Nanobody mutations against a plant CHCH domain-containing protein

The surface covered by the nanobody combined a helical face, rich in charged side chains, with a loop near the target's N terminus. The target was a CHCH domain-containing protein from flowering plants (Mesangiospermae). All structures and effects on binding described here were computed by a model, and none was measured.

Target sequence: MDSTMDVSGEPIPTSSVLMAAAKHIGTRCRGENIAFLKCKKDDPNPEKCLDKGRQVTECVLHLLRDLHQNCSKEMDAYAGCMYYHTNEFELCRKEQQAFEKACPF

Starting nanobody: EVQLQESGGGLVQAGGSLRLSCAASGRTSGLLKMGWFRQAPGKEREFVAEITWSGKYTYYADSVKGRFTISRDNAKNTVYLQMNSLKPEDTAVYYCAAAGLVVLRYQYWGQGTQVTVSS

Predicted starting complex, target first:
């Protein structure tokens, strides 16, 4: 019944989960994001950048698993708040602050 | 679109080792990760190990950490599970599985290979 988790226990990255972790993703996966963007600028054929895009996905999913291991309660609270309020950050500041304290960038 | 074929199962004494192989064929360029699951009689299928397509990240179930090692050979689209210090509790049908970049869930499955560990 846990359609938000894969069979290895890794969360499925919904919009609310990705938005809740956006700052962590921007910090921790910066190199992968930059490499993908450079590849896209150098070659607009999307097939040529498949490997770089995959590396971004691997980094993001690894980070989400790490966050769930280290601060799952705080992350679930923030992502849940964001889901309830359709990603309105100002309505979830308390949850955001608790999450960022539990798992710094 | 992706076919998975396991091999390497068999009968082994407790304390012994086996290496399982899983060859992926078909449209493999869209894969994100591959893994191993197992199912003992009367039990639910359980996660054993997984490795990302790049090989950079691996994950293991607690019950196998330190005994099993997952690896892959990018040149042959093959994933391996090295199983050391085997116990009778490891007896199960072992399934190879793969997840794609679009769905992000394990959607491709092999037919399974039997591993039997005798005491």
């Amino acid at each position: 019944m846990d359609s938000t988790m894969d069979v290895s226990g890794e969360p499925i990255p919904t919009s609310s989960v990705l938005m809740a972790a956006a700052k962590h993703i921007g910090t921790r996966c910066r190199g992968e994001n930059i490499a993908f963007l450079k590849c896209k600028k150098d070659d607009p054929n999307p097939e040529k950048c498949l490997d770089k895009g995959r590396q971004v996905t691997e980094c993001v999913l690894h980070l989400l698993r790490d966050l769930h291991q280290n601060c799952s309660k705080e992350m679930d609270a923030y992502a849940g708040c964001m889901y309830y309020h359709t990603n309105e950050f100002e309505l979830c500041r308390k949850e955001q602050q608790a999450f960022e304290k539990a798992c710094p960038f | 679109e992706v076919q998975l074929q396991e091999s390497g199962g068999g009968l082994v004494q407790a304390g012994g080792s086996l290496r399982l192989s899983c060859a992926a064929s078909g449209r493999t360029s869209g894969l994100l990760k591959m893994g191993w699951f197992r199912q003992a009689p009367g039990k639910e299928r359980e996660f054993v190990a997984e490795i990302t397509w790049s090989g950079k990240y691996t994950y293991y179930a607690d019950s196998v950490k330190g005994r099993f090692t997952i690896s892959r050979d990018n040149a042959k689209n093959t994933v391996y599970l090295q199983m050391n210090s085997l116990k009778p509790e490891d007896t199960a049908v072992y399934y190879c599985a793969a997840a794609g970049l679009v769905v992000l869930r394990y959607q491709y499955w092999g037919q399974g290979t039997q591993v039997t560990v005798s005491s």

Residues are numbered sequentially along each chain, not by an antibody scheme. The target's helical face included Arg54, Thr57, Glu58, His62 and Arg65, and its loop ran from Asp6 to Pro13. Each candidate carried one mutation in the binder and was compared with the current lead, initially the starting nanobody.

Tyr57→Arg, in CDR2, was predicted to be very harmful. The tyrosine had rested against the target's Glu58 and His62, and with arginine the model could not place the binder reliably. Although a positive charge near a glutamate looks attractive, the flat aromatic ring probably supplied a fit that a flexible chain could not.

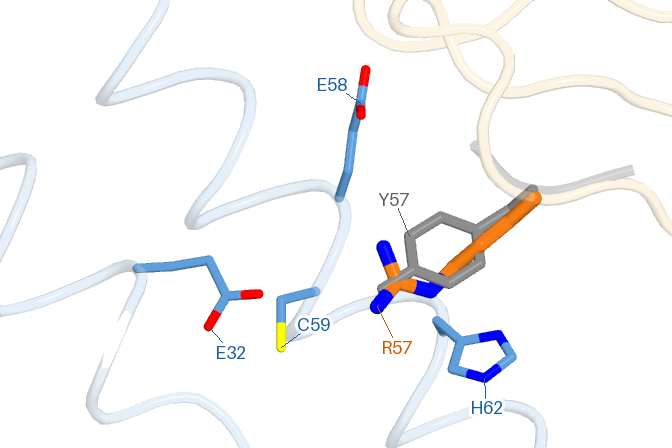
Tyr57→Arg with target Glu32, Glu58, Cys59 and His62; in the close-ups, the old side chain is gray, the new one orange and target residues blue. These views use one predicted model apiece and draw its polar contacts as dashes; only those that persist from model to model count as bonds in the text.

Leu32→Ala, in CDR1, was expected to hurt badly. Leucine had lain against the target's Thr57, and the alanine candidate had no dependable binding pose. A lone methyl group was probably too short to cover that part of the helix.

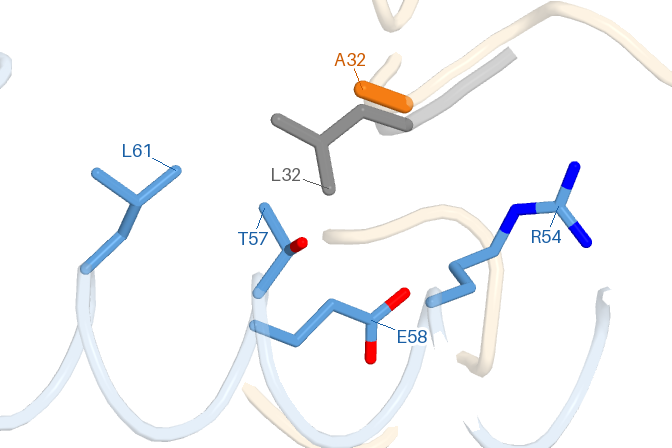
Leu32→Ala with target Arg54, Thr57, Glu58 and Leu61.

Leu32→Arg was predicted to be harmless, though no improvement. Arginine traded the contact with the target's Thr57 for one with Leu61 and a salt bridge to Glu10. Together with the alanine result, this suggested that the position needed reach more than leucine specifically. The current lead kept Leu32.

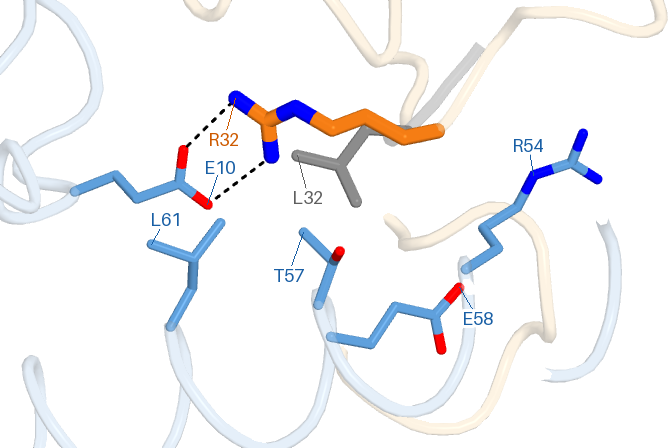
Leu32→Arg with target Glu10, Arg54, Thr57, Glu58 and Leu61.

With Tyr59→Lys in CDR2, the candidate was less likely to bind, by the model. Tyrosine had hydrogen-bonded to the target's His62 and leaned on Arg65. Lysine still touched Arg65, but turned to the target's loop, forming a salt bridge with Glu10 and a hydrogen bond to the Ser8 backbone. Elsewhere, binder Leu104 lost contact with target Pro13. The new polar contacts apparently did not repay these losses.

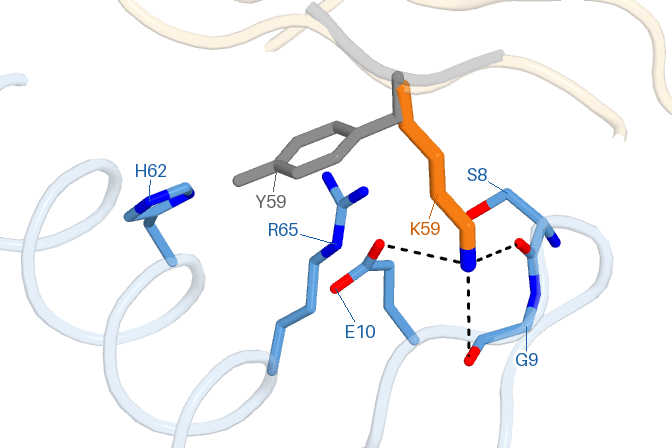
Tyr59→Lys with target Ser8, Gly9, Glu10, His62 and Arg65.

Gly30→Arg, in CDR1, was predicted to be helpful. Glycine had only grazed the target's Arg54, and arginine brushed Glu47, Leu50 and Arg54 just as lightly, so the contacts did not explain the gain. A loose attraction to Glu47 or a less flexible CDR1 might have contributed. This candidate became the current lead.

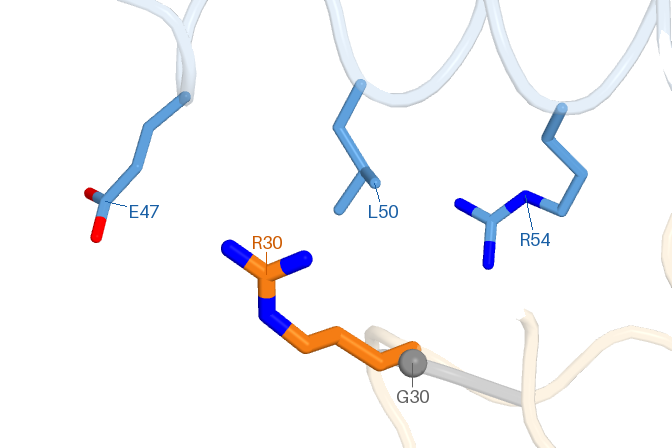
Gly30→Arg with target Glu47, Leu50 and Arg54.

Ser54→Asn, in CDR2, was expected to hurt severely. Serine had hydrogen-bonded to the target's Glu58 through both backbone and side chain, whereas asparagine left the complex without a trustworthy pose. An amide can also donate hydrogen bonds, but its extra size may have spoiled the close approach.

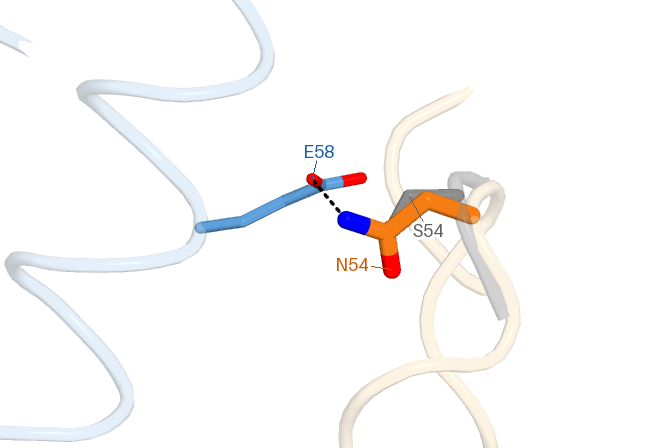
Ser54→Asn with target Glu58.

Thr52→Ser, also in CDR2, left the binder about as likely to bind, by the model. Both side chains sat against the target's Glu58, so threonine's methyl group seemed to add little. The mutation was not carried forward.

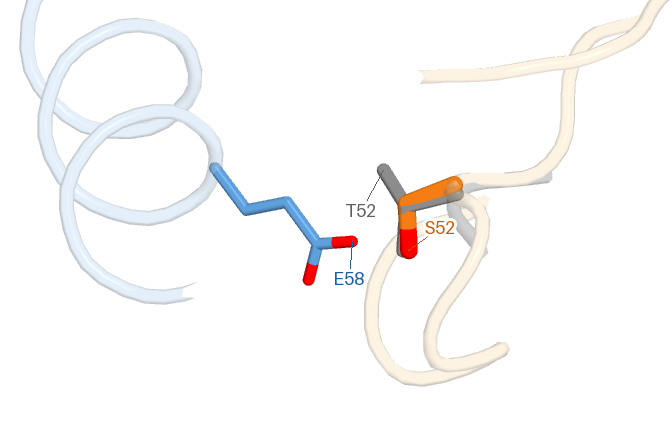
Thr52→Ser with target Glu58.

Gln107→Glu, in CDR3, was expected neither to help nor to hurt. Neither residue made lasting contact with the target, which probably left the added charge with little to act on. The current lead was unchanged.

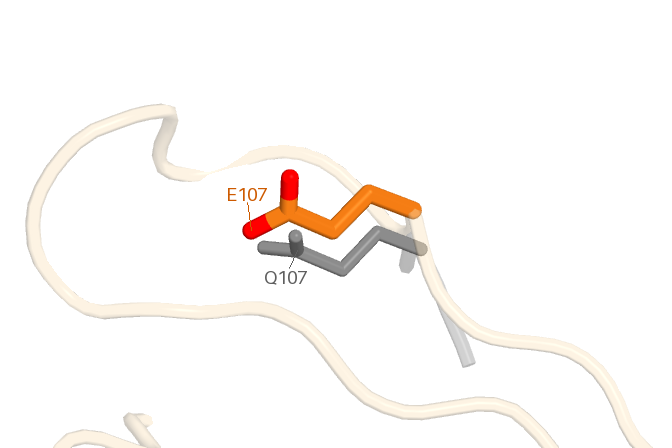
Gln107→Glu, with no target residue near enough to be drawn.

Thr52→Lys made the candidate more likely to bind, by the model. Lysine kept threonine's contact with the target's Glu58 and reached a salt bridge with Glu10, despite coming close to the positive Arg65. Contacts seen in the starting nanobody also returned: binder Lys33 with target Asp6, binder Phe37 with target Val7, and binder Glu50 with target Ser8. A long, positive side chain may have tied the target's loop and helix together as threonine and serine could not. Lys52 joined Arg30 in the current lead.

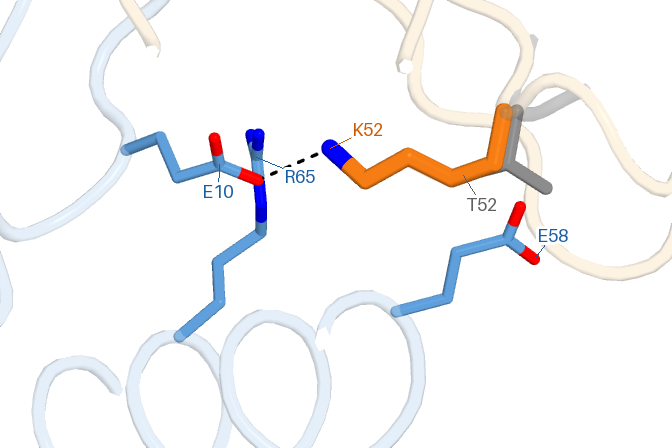
Thr52→Lys with target Glu10, Glu58 and Arg65.

Ser54→Glu was predicted to be highly harmful. In place of serine's hydrogen bonding to the target's Glu58, the model found no convincing arrangement of the two proteins. Like asparagine, glutamate was probably too large, and it would also have set a negative charge beside an acidic partner.

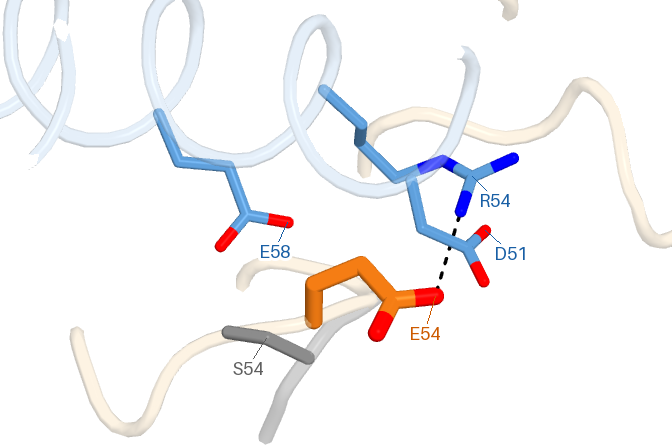
Ser54→Glu with target Asp51, Arg54 and Glu58.

Leu101→Arg, in CDR3, was expected to hurt. Leucine had nestled against the target's Arg54, and the replacement put one positive charge next to another. Binder Leu32 gained contacts with target Arg54 and Glu58, but these apparently did not offset the repulsion and the lost packing.

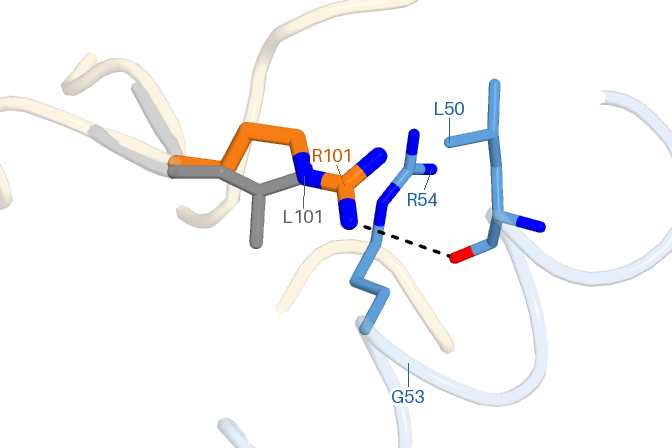
Leu101→Arg with target Leu50, Gly53 and Arg54.

Leu101→Trp left the candidate far less likely to bind, by the model. Tryptophan kept the contact with the target's Arg54 and added Gly53, so the contacts alone did not account for the drop. Since arginine and tryptophan are both larger than leucine, limited room against the helix was a plausible common cause.

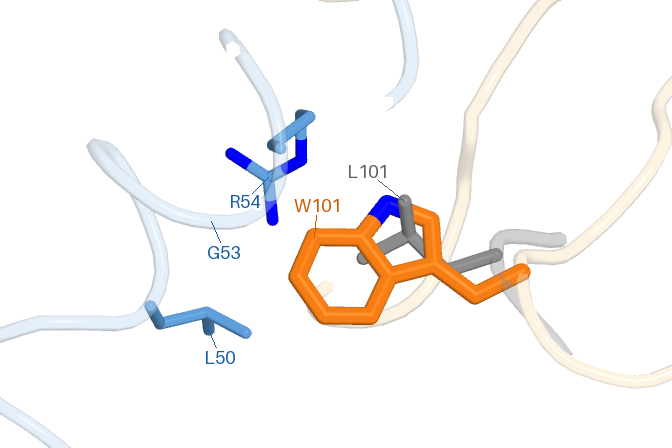
Leu101→Trp with target Leu50, Gly53 and Arg54.

For Trp53→Phe, in CDR2, the predicted harm was large. Tryptophan had lain against the target's Arg54 while its backbone hydrogen-bonded to Glu58, and with phenylalanine the binder's placement became uncertain. Being aromatic was not enough, perhaps because the broader indole ring made a better partner for arginine.

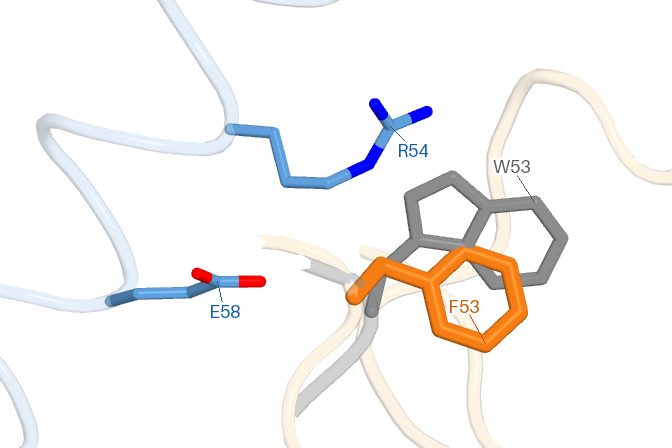
Trp53→Phe with target Arg54 and Glu58.

Glu50→Thr, in CDR2, was expected to hurt greatly. Despite lying near the target's acidic Glu10, the glutamate had formed a salt bridge with Arg65 and a hydrogen bond with Ser8. Threonine held no consistent contact. Binder Lys52 no longer sat close to target Arg65, but any relief from that repulsion seemed minor beside the loss of glutamate's reach and charge.

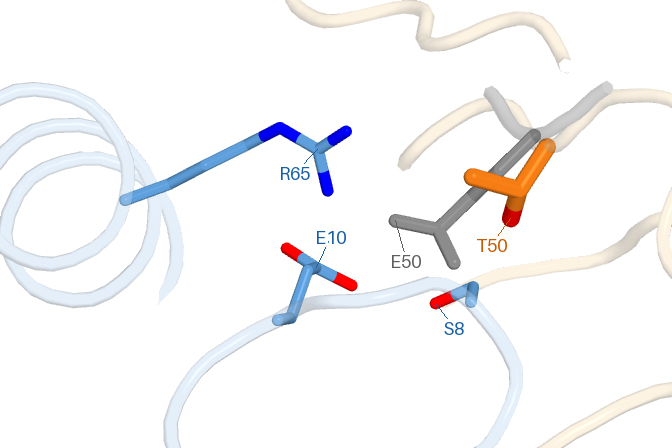
Glu50→Thr with target Ser8, Glu10 and Arg65.

The Trp53→Asp candidate was much less likely to bind, by the model. Aspartate retained the contact with the target's Arg54 and the backbone hydrogen bond to Glu58, and even formed a salt bridge with Arg54. However, it also brought negative charge close to Glu58. As with phenylalanine, the missing indole surface was a likely cause, and a salt bridge did not replace it.

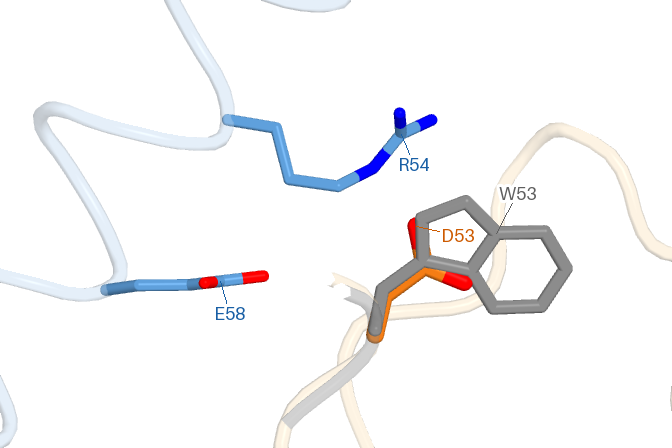
Trp53→Asp with target Arg54 and Glu58.

Leu31→Val, in CDR1, was predicted to be strongly harmful, and it gave no reliable pose. Leucine had bonded to the target's Arg54 through its backbone, which valine shares, so the contacts offered no direct explanation. Valine branches closer to the backbone and may have altered the shape of CDR1.

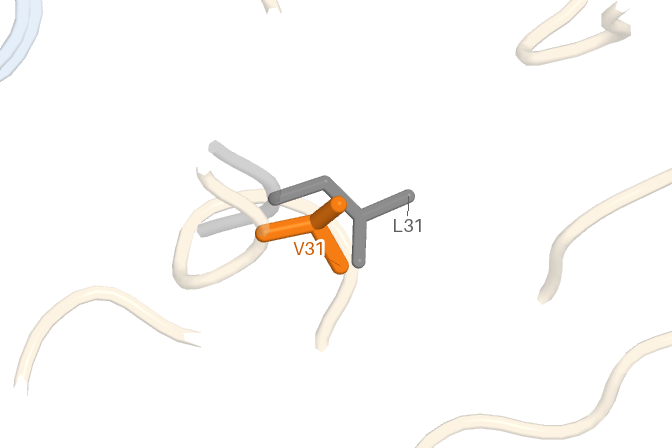
Leu31→Val, with no target residue within drawing range.

Ser54→Phe was expected to hurt a great deal. Phenylalanine had no hydroxyl to offer the target's Glu58, and the model did not settle on a credible complex. Polar, acidic and aromatic replacements had now all fared poorly here, and all were larger than serine, which pointed to a tight site suited to a small hydrogen-bond donor.

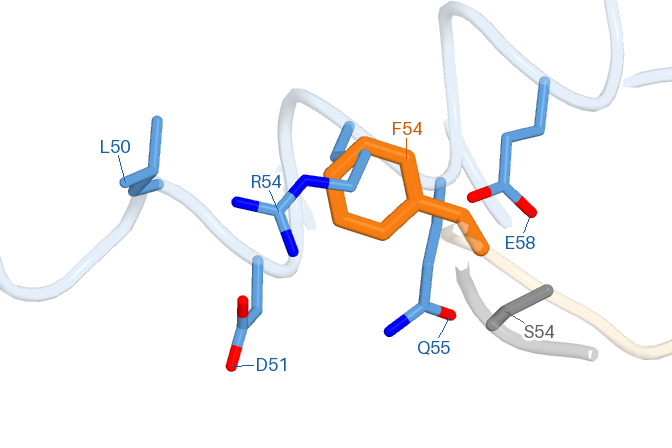
Ser54→Phe laid onto the earlier design's pose, with target Leu50, Asp51, Arg54, Gln55 and Glu58.

Arg105→Gln, in CDR3, was predicted to be helpful. Arginine had made no persistent contact with the target, whereas glutamine settled against Ile12 in the target's loop. A shorter, uncharged side chain probably sat more comfortably beside that hydrophobic residue. The mutation was carried into the current lead.

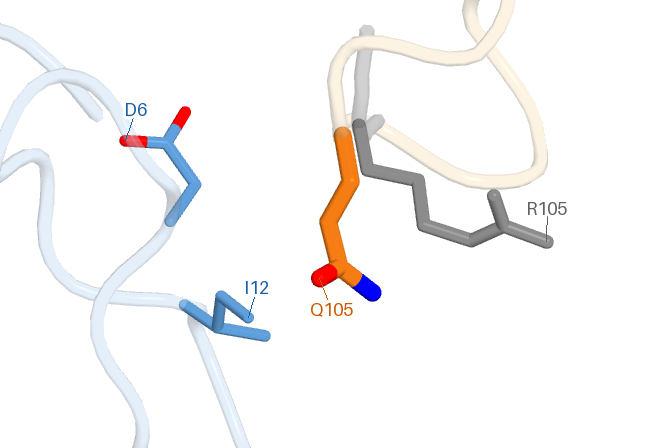
Arg105→Gln with target Asp6 and Ile12.

The best design overall was therefore Gly30→Arg/Thr52→Lys/Arg105→Gln. By the model, it was far more likely to bind than the starting nanobody, and its interface was predicted with confidence.

Final nanobody: EVQLQESGGGLVQAGGSLRLSCAASGRTSRLLKMGWFRQAPGKEREFVAEIKWSGKYTYYADSVKGRFTISRDNAKNTVYLQMNSLKPEDTAVYYCAAAGLVVLQYQYWGQGTQVTVSS

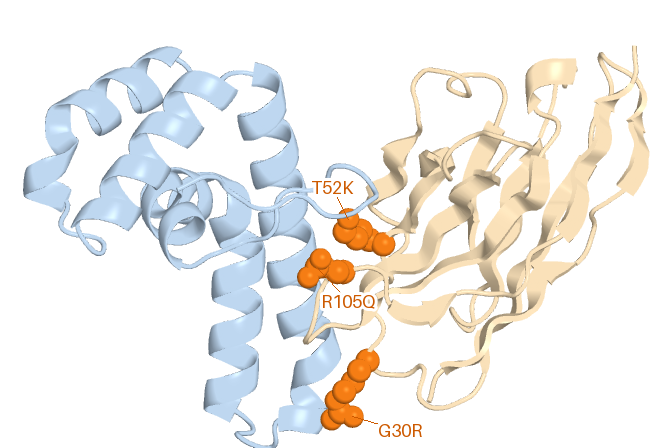
The whole final complex, with the target pale blue, the binder pale orange and side chains that differ from the start as orange spheres.

On the target's helical face, the predictions favored close shape matching around Arg54 and Glu58. In the binder, that meant a broad indole at position 53, a small hydroxyl at 54, and tyrosines at 57 and 59 against the target's His62. They also favored leucine at binder positions 31 and 101, and a side chain with some length at 32, where leucine and arginine both served. Arginine was preferred to glycine at 30, for reasons that remained unclear.

Toward the target's loop, the predictions favored a long, positive side chain at binder position 52 to reach Glu10, and a glutamate at 50 to link the target's Ser8 and Arg65. A neutral glutamine at 105 suited the target's Ile12. Binder Lys33, Phe37, Phe47, Leu104 and Tyr106 also met this loop, and binder Lys56 paired with the target's Glu32, but none of these was varied.

The predictions argued against enlarging binder positions 54 or 101, shrinking 32, 50 or 53, and placing like charges next to the target's Arg54 or Glu58. They also argued against giving up an aromatic contact for a salt bridge: the added charge pairing that was favored, at binder position 52, left the existing packing in place.